# Designing a minibinder against elongation factor 1-beta

Elongation factor 1-beta helps recycle the factor that delivers aminoacyl-tRNA to the ribosome. The target here came from an archaeon of the TACK group and may represent a single domain.

Target sequence: MDKMARLIVTVKIMPSDINVNLKDVYEQLKSTLPKEYSVLNYEIVPIAFGLKSLLVNISMPEEKEGGTSELEDIISNMDNVQSVEVLRVSRTF

The binder began as an 85-residue design with three helices.

Starting sequence: QLREIFERMAELFREFLAVAAAGGPESEEEIERILRRLQRIQLRFIKFAQEGGNDPESREVRDMYDDLAEEMDEAYEEYLERRRQ

The two are predicted to dock like this:
Amino acid sequence: MDKMARLIVTVKIMPSDINVNLKDVYEQLKSTLPKEYSVLNYEIVPIAFGLKSLLVNISMPEEKEGGTSELEDIISNMDNVQSVEVLRVSRTF
Amino acid sequence: QLREIFERMAELFREFLAVAAAGGPESEEEIERILRRLQRIQLRFIKFAQEGGNDPESREVRDMYDDLAEEMDEAYEEYLERRRQ
């Protein structure tokens, strides 16, 4: 029985303003997500002219109803977040 | 509308290059103003690009932006390196 299978979801988070501290957004994300999600790591990726995006790898249950929809809704409603995009969904095993 | 935003971004980038090439202390304040405008228009572009979906016209403009963003980032890094020296 393999209902404990997990997905790794890579999301790209765009700040609402250039002055947003993306590390603070990452910390807020960790405290905001329900316990079934595990935040694995992050990367701050420059785009151009000091604008940066936040990439986060997040583990979630494969069996989650609605797939990544809840994750996207939670992130898009966070303060200082303009948008979230799922870049990749990978199975861990 | 996405192409229009892209074209205005390209205009701002050309303005950045011109002011950065002029150099000198008086240009630094102007560069910071242009950079803030570039940053804001990039956020606007990304938002509208994400809303535009995957149609061929939107993909074309997003590809153009990818090329421009790479060029802009390289130019910005060169500018910062010159300032440090």

The site on the target combined strand residues (Met14, Pro15, Ile47, Ala48, Leu51 and Gln82 to Val84) with loops carrying Ser16 to Ile18, Phe49 and Gly50. The binder's second helix lay across it, and all three helices met the target's Phe49.

All structures and outcomes here came from a structural model, so they are plausible predictions that no experiment has checked. Each variant made one or more swaps in the template, the best binder so far, and replaced it only by ranking higher.

## The second helix and its flanks

The first variant changed glutamine 50 to aspartate and tyrosine 65 to histidine. Gln50 had hydrogen-bonded to the target's Ser83, while Tyr65 grazed its Ile47. The variant ranked lower, and the model could not place it reliably. A shorter, negative side chain near the target's Glu85 may have been unfavorable, though neither swap was tested alone.

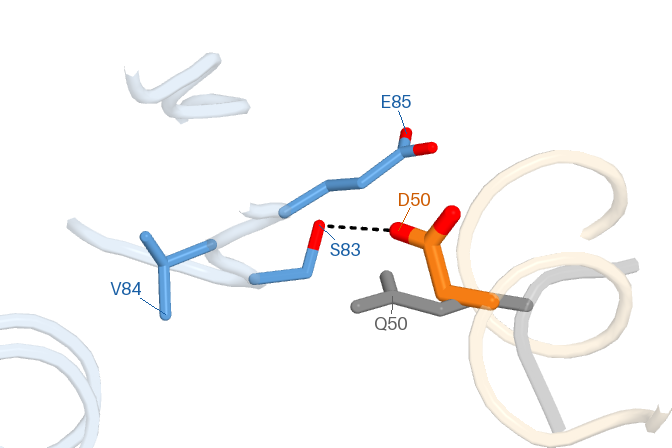
Glutamine 50 to aspartate near Ser83, Val84 and Glu85, with the old side chain gray, the new one orange and target residues blue. Throughout, dashed lines are the polar contacts of just the one model drawn; the text goes by what most predictions agree on, which may be fewer bonds.

Next came phenylalanine 16 to glutamine, leucine 43 to isoleucine and alanine 69 to valine. Phe16 had rested on the target's Phe49, and Ala69 brushed its Ile47 and Ala48. Leu43 lay against the target's Asp17, Leu51 and Gln82, with a backbone hydrogen bond to the last. Predicted affinity fell, and the pose became uncertain. Lost aromatic packing could have contributed, as could two beta-branched residues, which suit helices poorly.

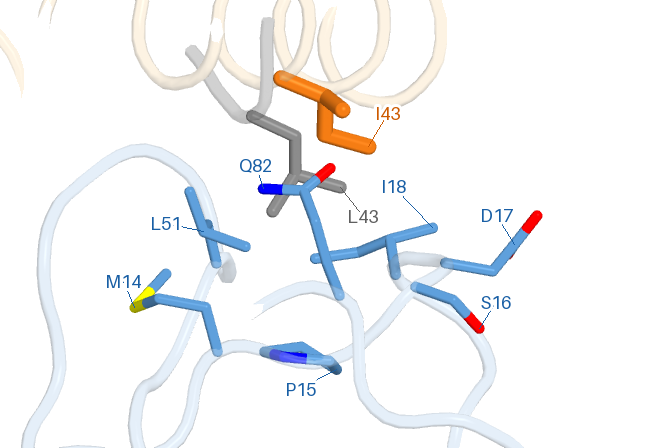
Leucine 43 to isoleucine, with the variant overlaid on the earlier pose near target residues including Asp17, Leu51 and Gln82.

Arginine 8 to alanine altered a first-helix residue with no lasting target contact. The ranking held about level, so the template stayed. Alanine also kept clear of the target.

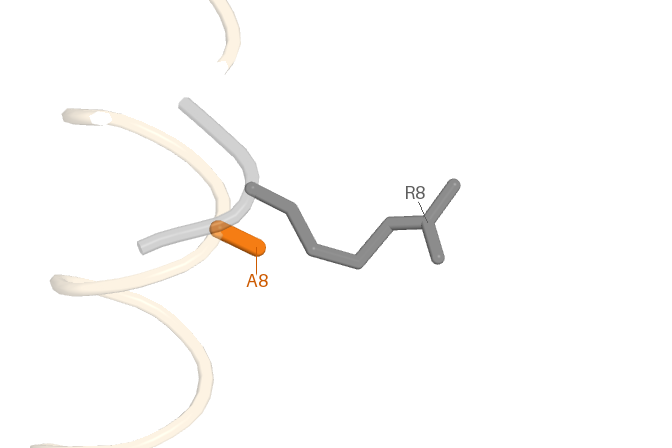
Arginine 8 to alanine, with no target residue close enough to draw.

Another variant paired leucine 35 to phenylalanine with isoleucine 46 to threonine. The old residues had packed against the target's Phe49 and Met14, respectively. It ranked lower and had no dependable pose. Threonine perhaps offered Met14 too little greasy surface, or the new ring crowded Phe49.

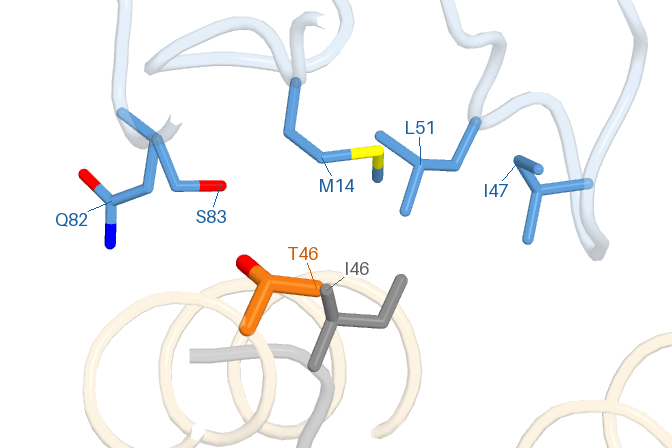
Isoleucine 46 to threonine near the target's Met14, Ile47, Leu51, Gln82 and Ser83.

Leucine 43 to tryptophan, lysine 47 to tyrosine and alanine 69 to valine followed. Leu43 and Lys47 had both touched the target's Gln82, and Ala69 sat at the interface's edge. Predicted affinity dropped, with no convincing placement. Two large rings on adjacent helical turns may have been hard to accommodate.

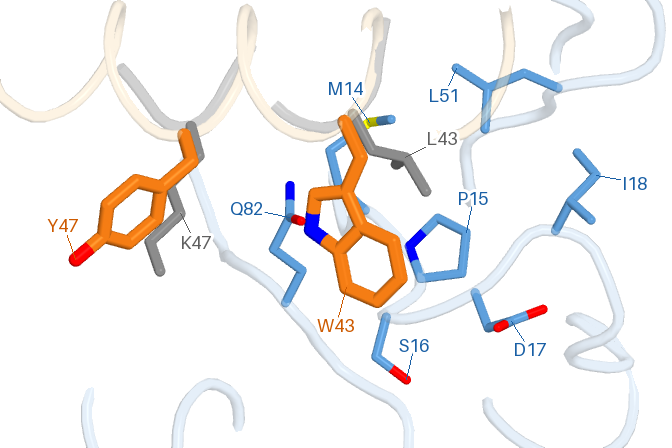
Leucine 43 to tryptophan and lysine 47 to tyrosine, overlaid on the earlier pose near the target's Met14 to Ile18, Leu51 and Gln82.

## Along the target's strands

Glutamine 42 to phenylalanine arrived with glutamine 50 to histidine. Gln42 had touched the target's Leu51 and hydrogen-bonded to its Ala48 backbone, while Gln50 bonded to its Ser83. This variant ranked higher and became the template.

Phe42 lay against the target's Ile47, Ala48 and Leu51, and His50 against its Glu85. The binder's Gln39 and Leu43 reached Leu51 and Met14, respectively, although its Phe13 and Phe16 left Phe49 and its Met72 left Ala48. Covering nonpolar surface plausibly outweighed the lost hydrogen bonds, but either swap could have been responsible.

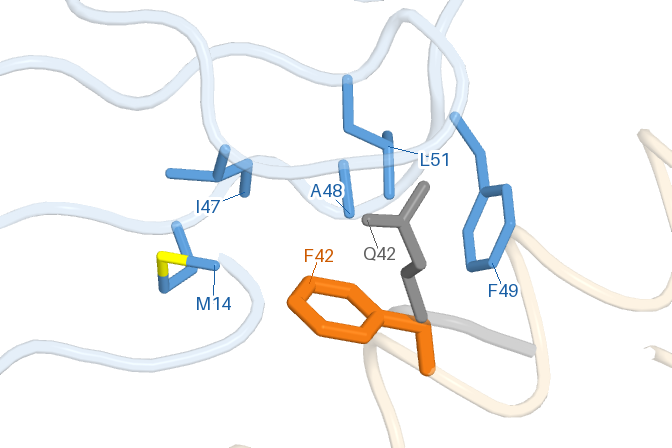
Glutamine 42 to phenylalanine among the target's Met14, Ile47, Ala48, Phe49 and Leu51.

Leucine 43 to glutamate and lysine 47 to glutamine came next. Leu43 now sat among the target's Met14, Leu51 and Gln82, and Lys47 still touched Gln82. Predicted affinity fell sharply, and no reliable pose emerged. Burying a negative charge against greasy residues, near the target's Asp17, was a likely cost.

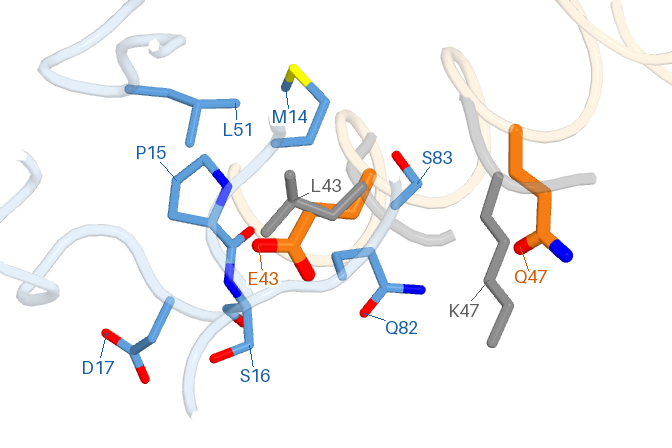
Leucine 43 to glutamate and lysine 47 to glutamine near target residues including Met14, Asp17, Leu51 and Gln82.

Glycine 53 to proline changed a binder loop residue that stood apart from the target. It ranked higher and was carried forward. Pro53 made no steady contact either, but the binder's Lys47 gained a hydrogen bond to the target's Gln82 backbone. Proline may have stiffened the loop and steadied the neighboring helix.

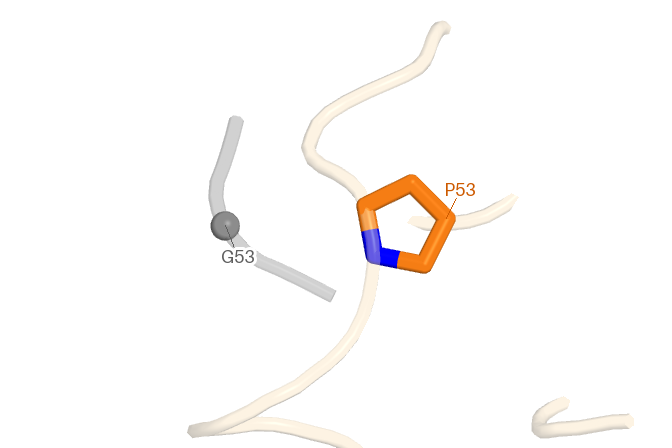
Glycine 53 to proline, with the old binder overlaid on the new pose and no target residue near enough to show.

The following variant combined isoleucine 46 to leucine, lysine 47 to arginine and tyrosine 65 to tryptophan. Ile46 had packed on the target's Met14, Lys47 held its Gln82 backbone and touched its Ser83, and Tyr65 had no steady contact. It ranked much lower, and without a trustworthy pose the cause stayed unclear.

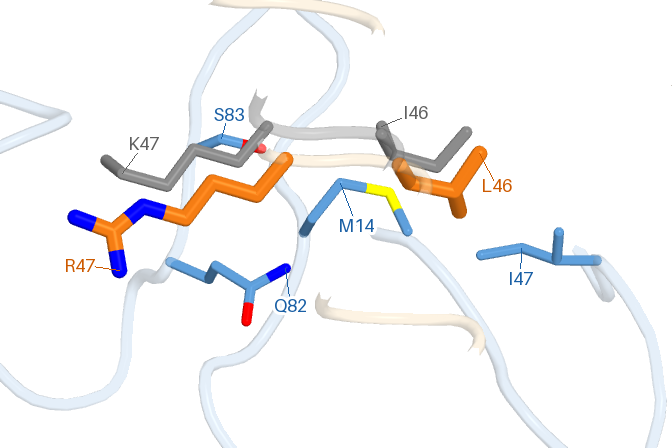
Lysine 47 to arginine and isoleucine 46 to leucine beside the target's Met14, Ile47, Gln82 and Ser83.

Lysine 47 to arginine was then tried alone, replacing that same link to the target's Gln82 and Ser83. Predicted affinity fell steeply. Arginine kept the Ser83 contact but lost the hydrogen bond, suggesting that its broader tip could not stand in for lysine's amine in this template.

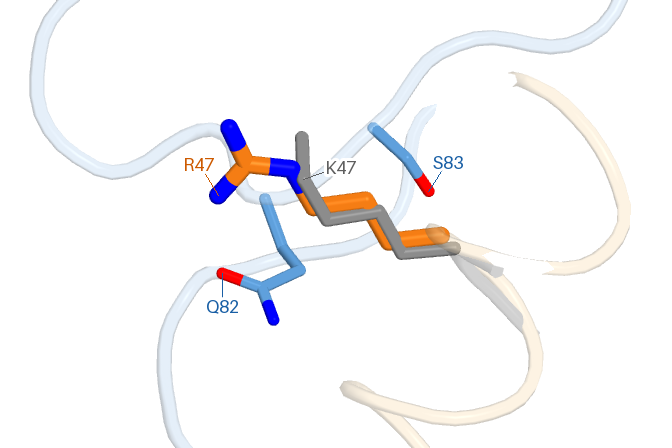
Lysine 47 to arginine next to the target's Gln82 and Ser83.

## The Phe49 loop and the binder's periphery

Leucine 35 to lysine was paired with arginine 82 to alanine. Leu35 only skimmed the target's Phe49 in this template, and the binder's Arg82 had no steady contact. The pair ranked lower.

Lys35 and Phe16 both packed on the target's Phe49, Arg36 met its Ile18, and Arg40 formed a salt bridge with its Asp17. However, the binder's Gln39 left Ile18, and its Leu43 left Met14 and Gln82. Gains at the rim may not have repaid that loss of central packing.

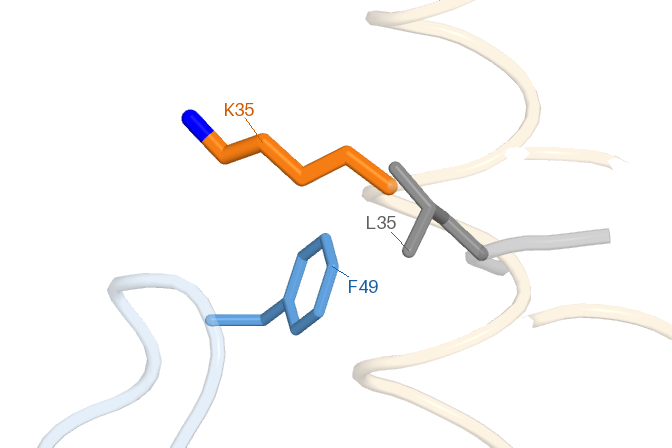
Leucine 35 to lysine beside the target's Phe49.

Asparagine 54 to aspartate changed another loop position out of the target's reach. Predicted affinity barely moved, and the template was retained. Asp54 made no steady contact, although the binder's Tyr76 gained a hydrogen bond to the target's Gly50 backbone.

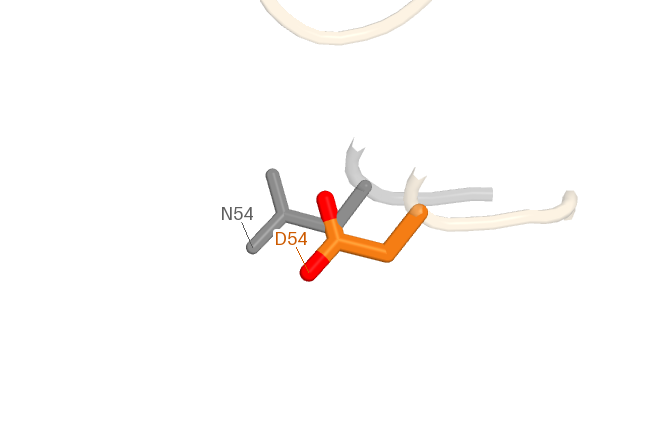
Asparagine 54 to aspartate, with no target residue within drawing distance.

## Around Ala48, Leu51 and Met14

Phenylalanine 42 to tyrosine added a hydroxyl to the ring lying on the target's Ile47, Ala48 and Leu51. The variant ranked about the same and was not kept. Tyrosine had the same neighbors, so the hydroxyl apparently added little.

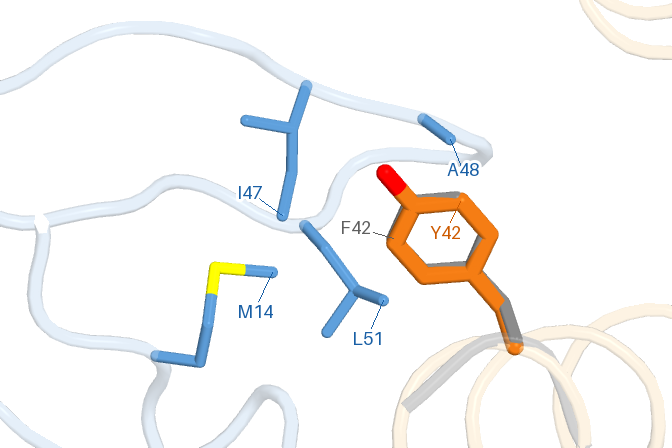
Phenylalanine 42 to tyrosine near the target's Met14, Ile47, Ala48 and Leu51.

Arginine 36 to proline was combined with phenylalanine 42 to valine. Arg36 lacked a steady contact, while Phe42 covered the patch just described. Predicted affinity rose, making this the new template.

Pro36 grazed the target's Ile18, and Val42 kept Ala48 and Leu51 while giving up Ile47. The binder's Phe13, Phe16 and Gln39 gained packing on the target's Phe49, whereas its Lys47 lost the Gln82 hydrogen bond and the Ser83 contact. A smaller side chain or a proline-induced bend may have let the helices close around Phe49.

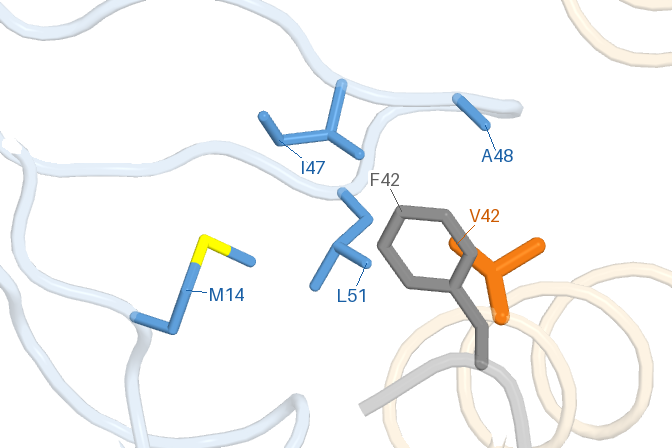
Phenylalanine 42 to valine near the target's Met14, Ile47, Ala48 and Leu51.

Phenylalanine 13 to methionine, arginine 40 to phenylalanine and isoleucine 46 to glutamine came together. Phe13 had touched the target's Phe49 and Ile46 its Met14, while Arg40 paired with its Asp17 and leaned on its Ile18. The variant ranked far lower. Met13 and Gln46 kept their partners, but Phe40 made no steady contact and the binder's Leu43 lost the target's Pro15. The missing salt bridge and a polar group against Met14 were both plausible causes.

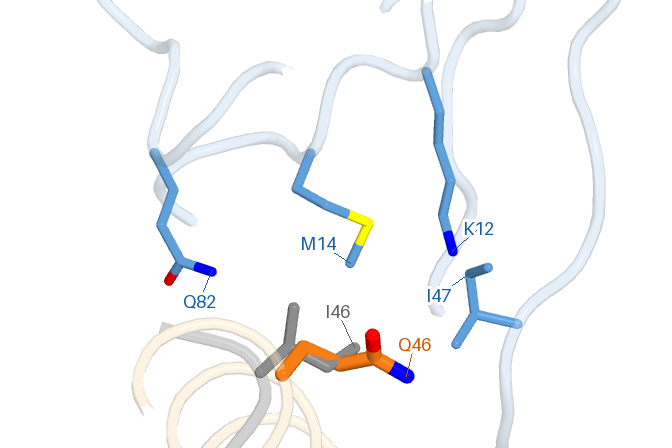
Isoleucine 46 to glutamine near the target's Lys12, Met14, Ile47 and Gln82.

Leucine 35 to lysine, isoleucine 46 to leucine and lysine 47 to arginine were then combined. The old residues had packed on the target's Phe49, Met14 and Gln82, respectively. The combination ranked higher and became the template.

Each new residue kept its partner. The binder's Asp73 gained packing on the target's Ala48 and a hydrogen bond to its Phe49 backbone, while Gln39 stopped packing on Phe49. All three swaps had appeared in lower-ranking variants, so context seemed to matter. Arginine perhaps became acceptable because Lys47 no longer had a hydrogen bond to lose.

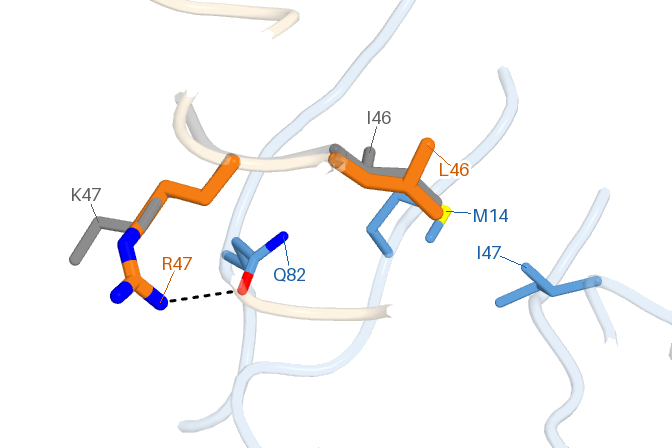
Isoleucine 46 to leucine and lysine 47 to arginine beside the target's Met14, Ile47 and Gln82.

## The whole interface

That variant was the best overall, ranking far higher than the start with a confidently predicted interface. It carried Lys35, Pro36, Val42, Leu46, Arg47, His50 and Pro53.

Final sequence: QLREIFERMAELFREFLAVAAAGGPESEEEIERIKPRLQRIVLRFLRFAHEGPNDPESREVRDMYDDLAEEMDEAYEEYLERRRQ

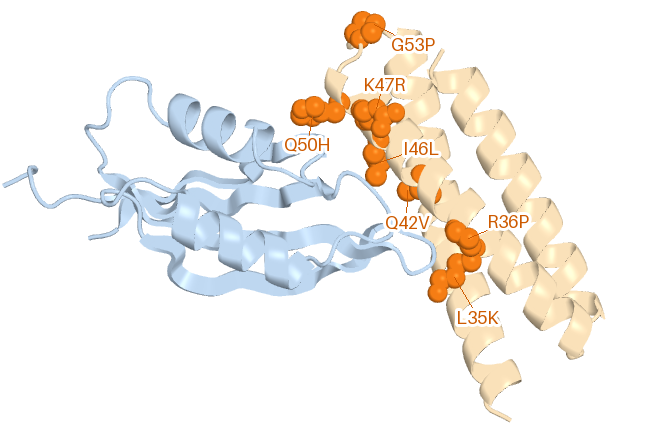
The final complex, with the target pale blue, the binder pale orange and side chains that differ from the start as orange spheres.

The predictions favored enclosing the target's Phe49 with aromatic and aliphatic side chains: the binder's Phe13, Phe16, Leu38, Met72, Tyr76 and the stem of Lys35. Polar Gln39 and Asp73 hydrogen-bonded to that residue's backbone, and a positive Arg40 complemented the target's Asp17.

Along the second helix, they favored a hydrophobic residue at 42 against the target's Ala48 and Leu51, leucine at 43, and leucine or isoleucine at 46 against its Met14. Near the target's Gln82 and Ser83, histidine suited position 50 and a long, basic side chain suited 47, with the choice of lysine or arginine depending on the template. Proline helped in the loop at 53.

The changes to avoid were replacing Leu43, putting a polar residue at 46 or an acid at 50, and removing Arg40, though each was tested only alongside other swaps.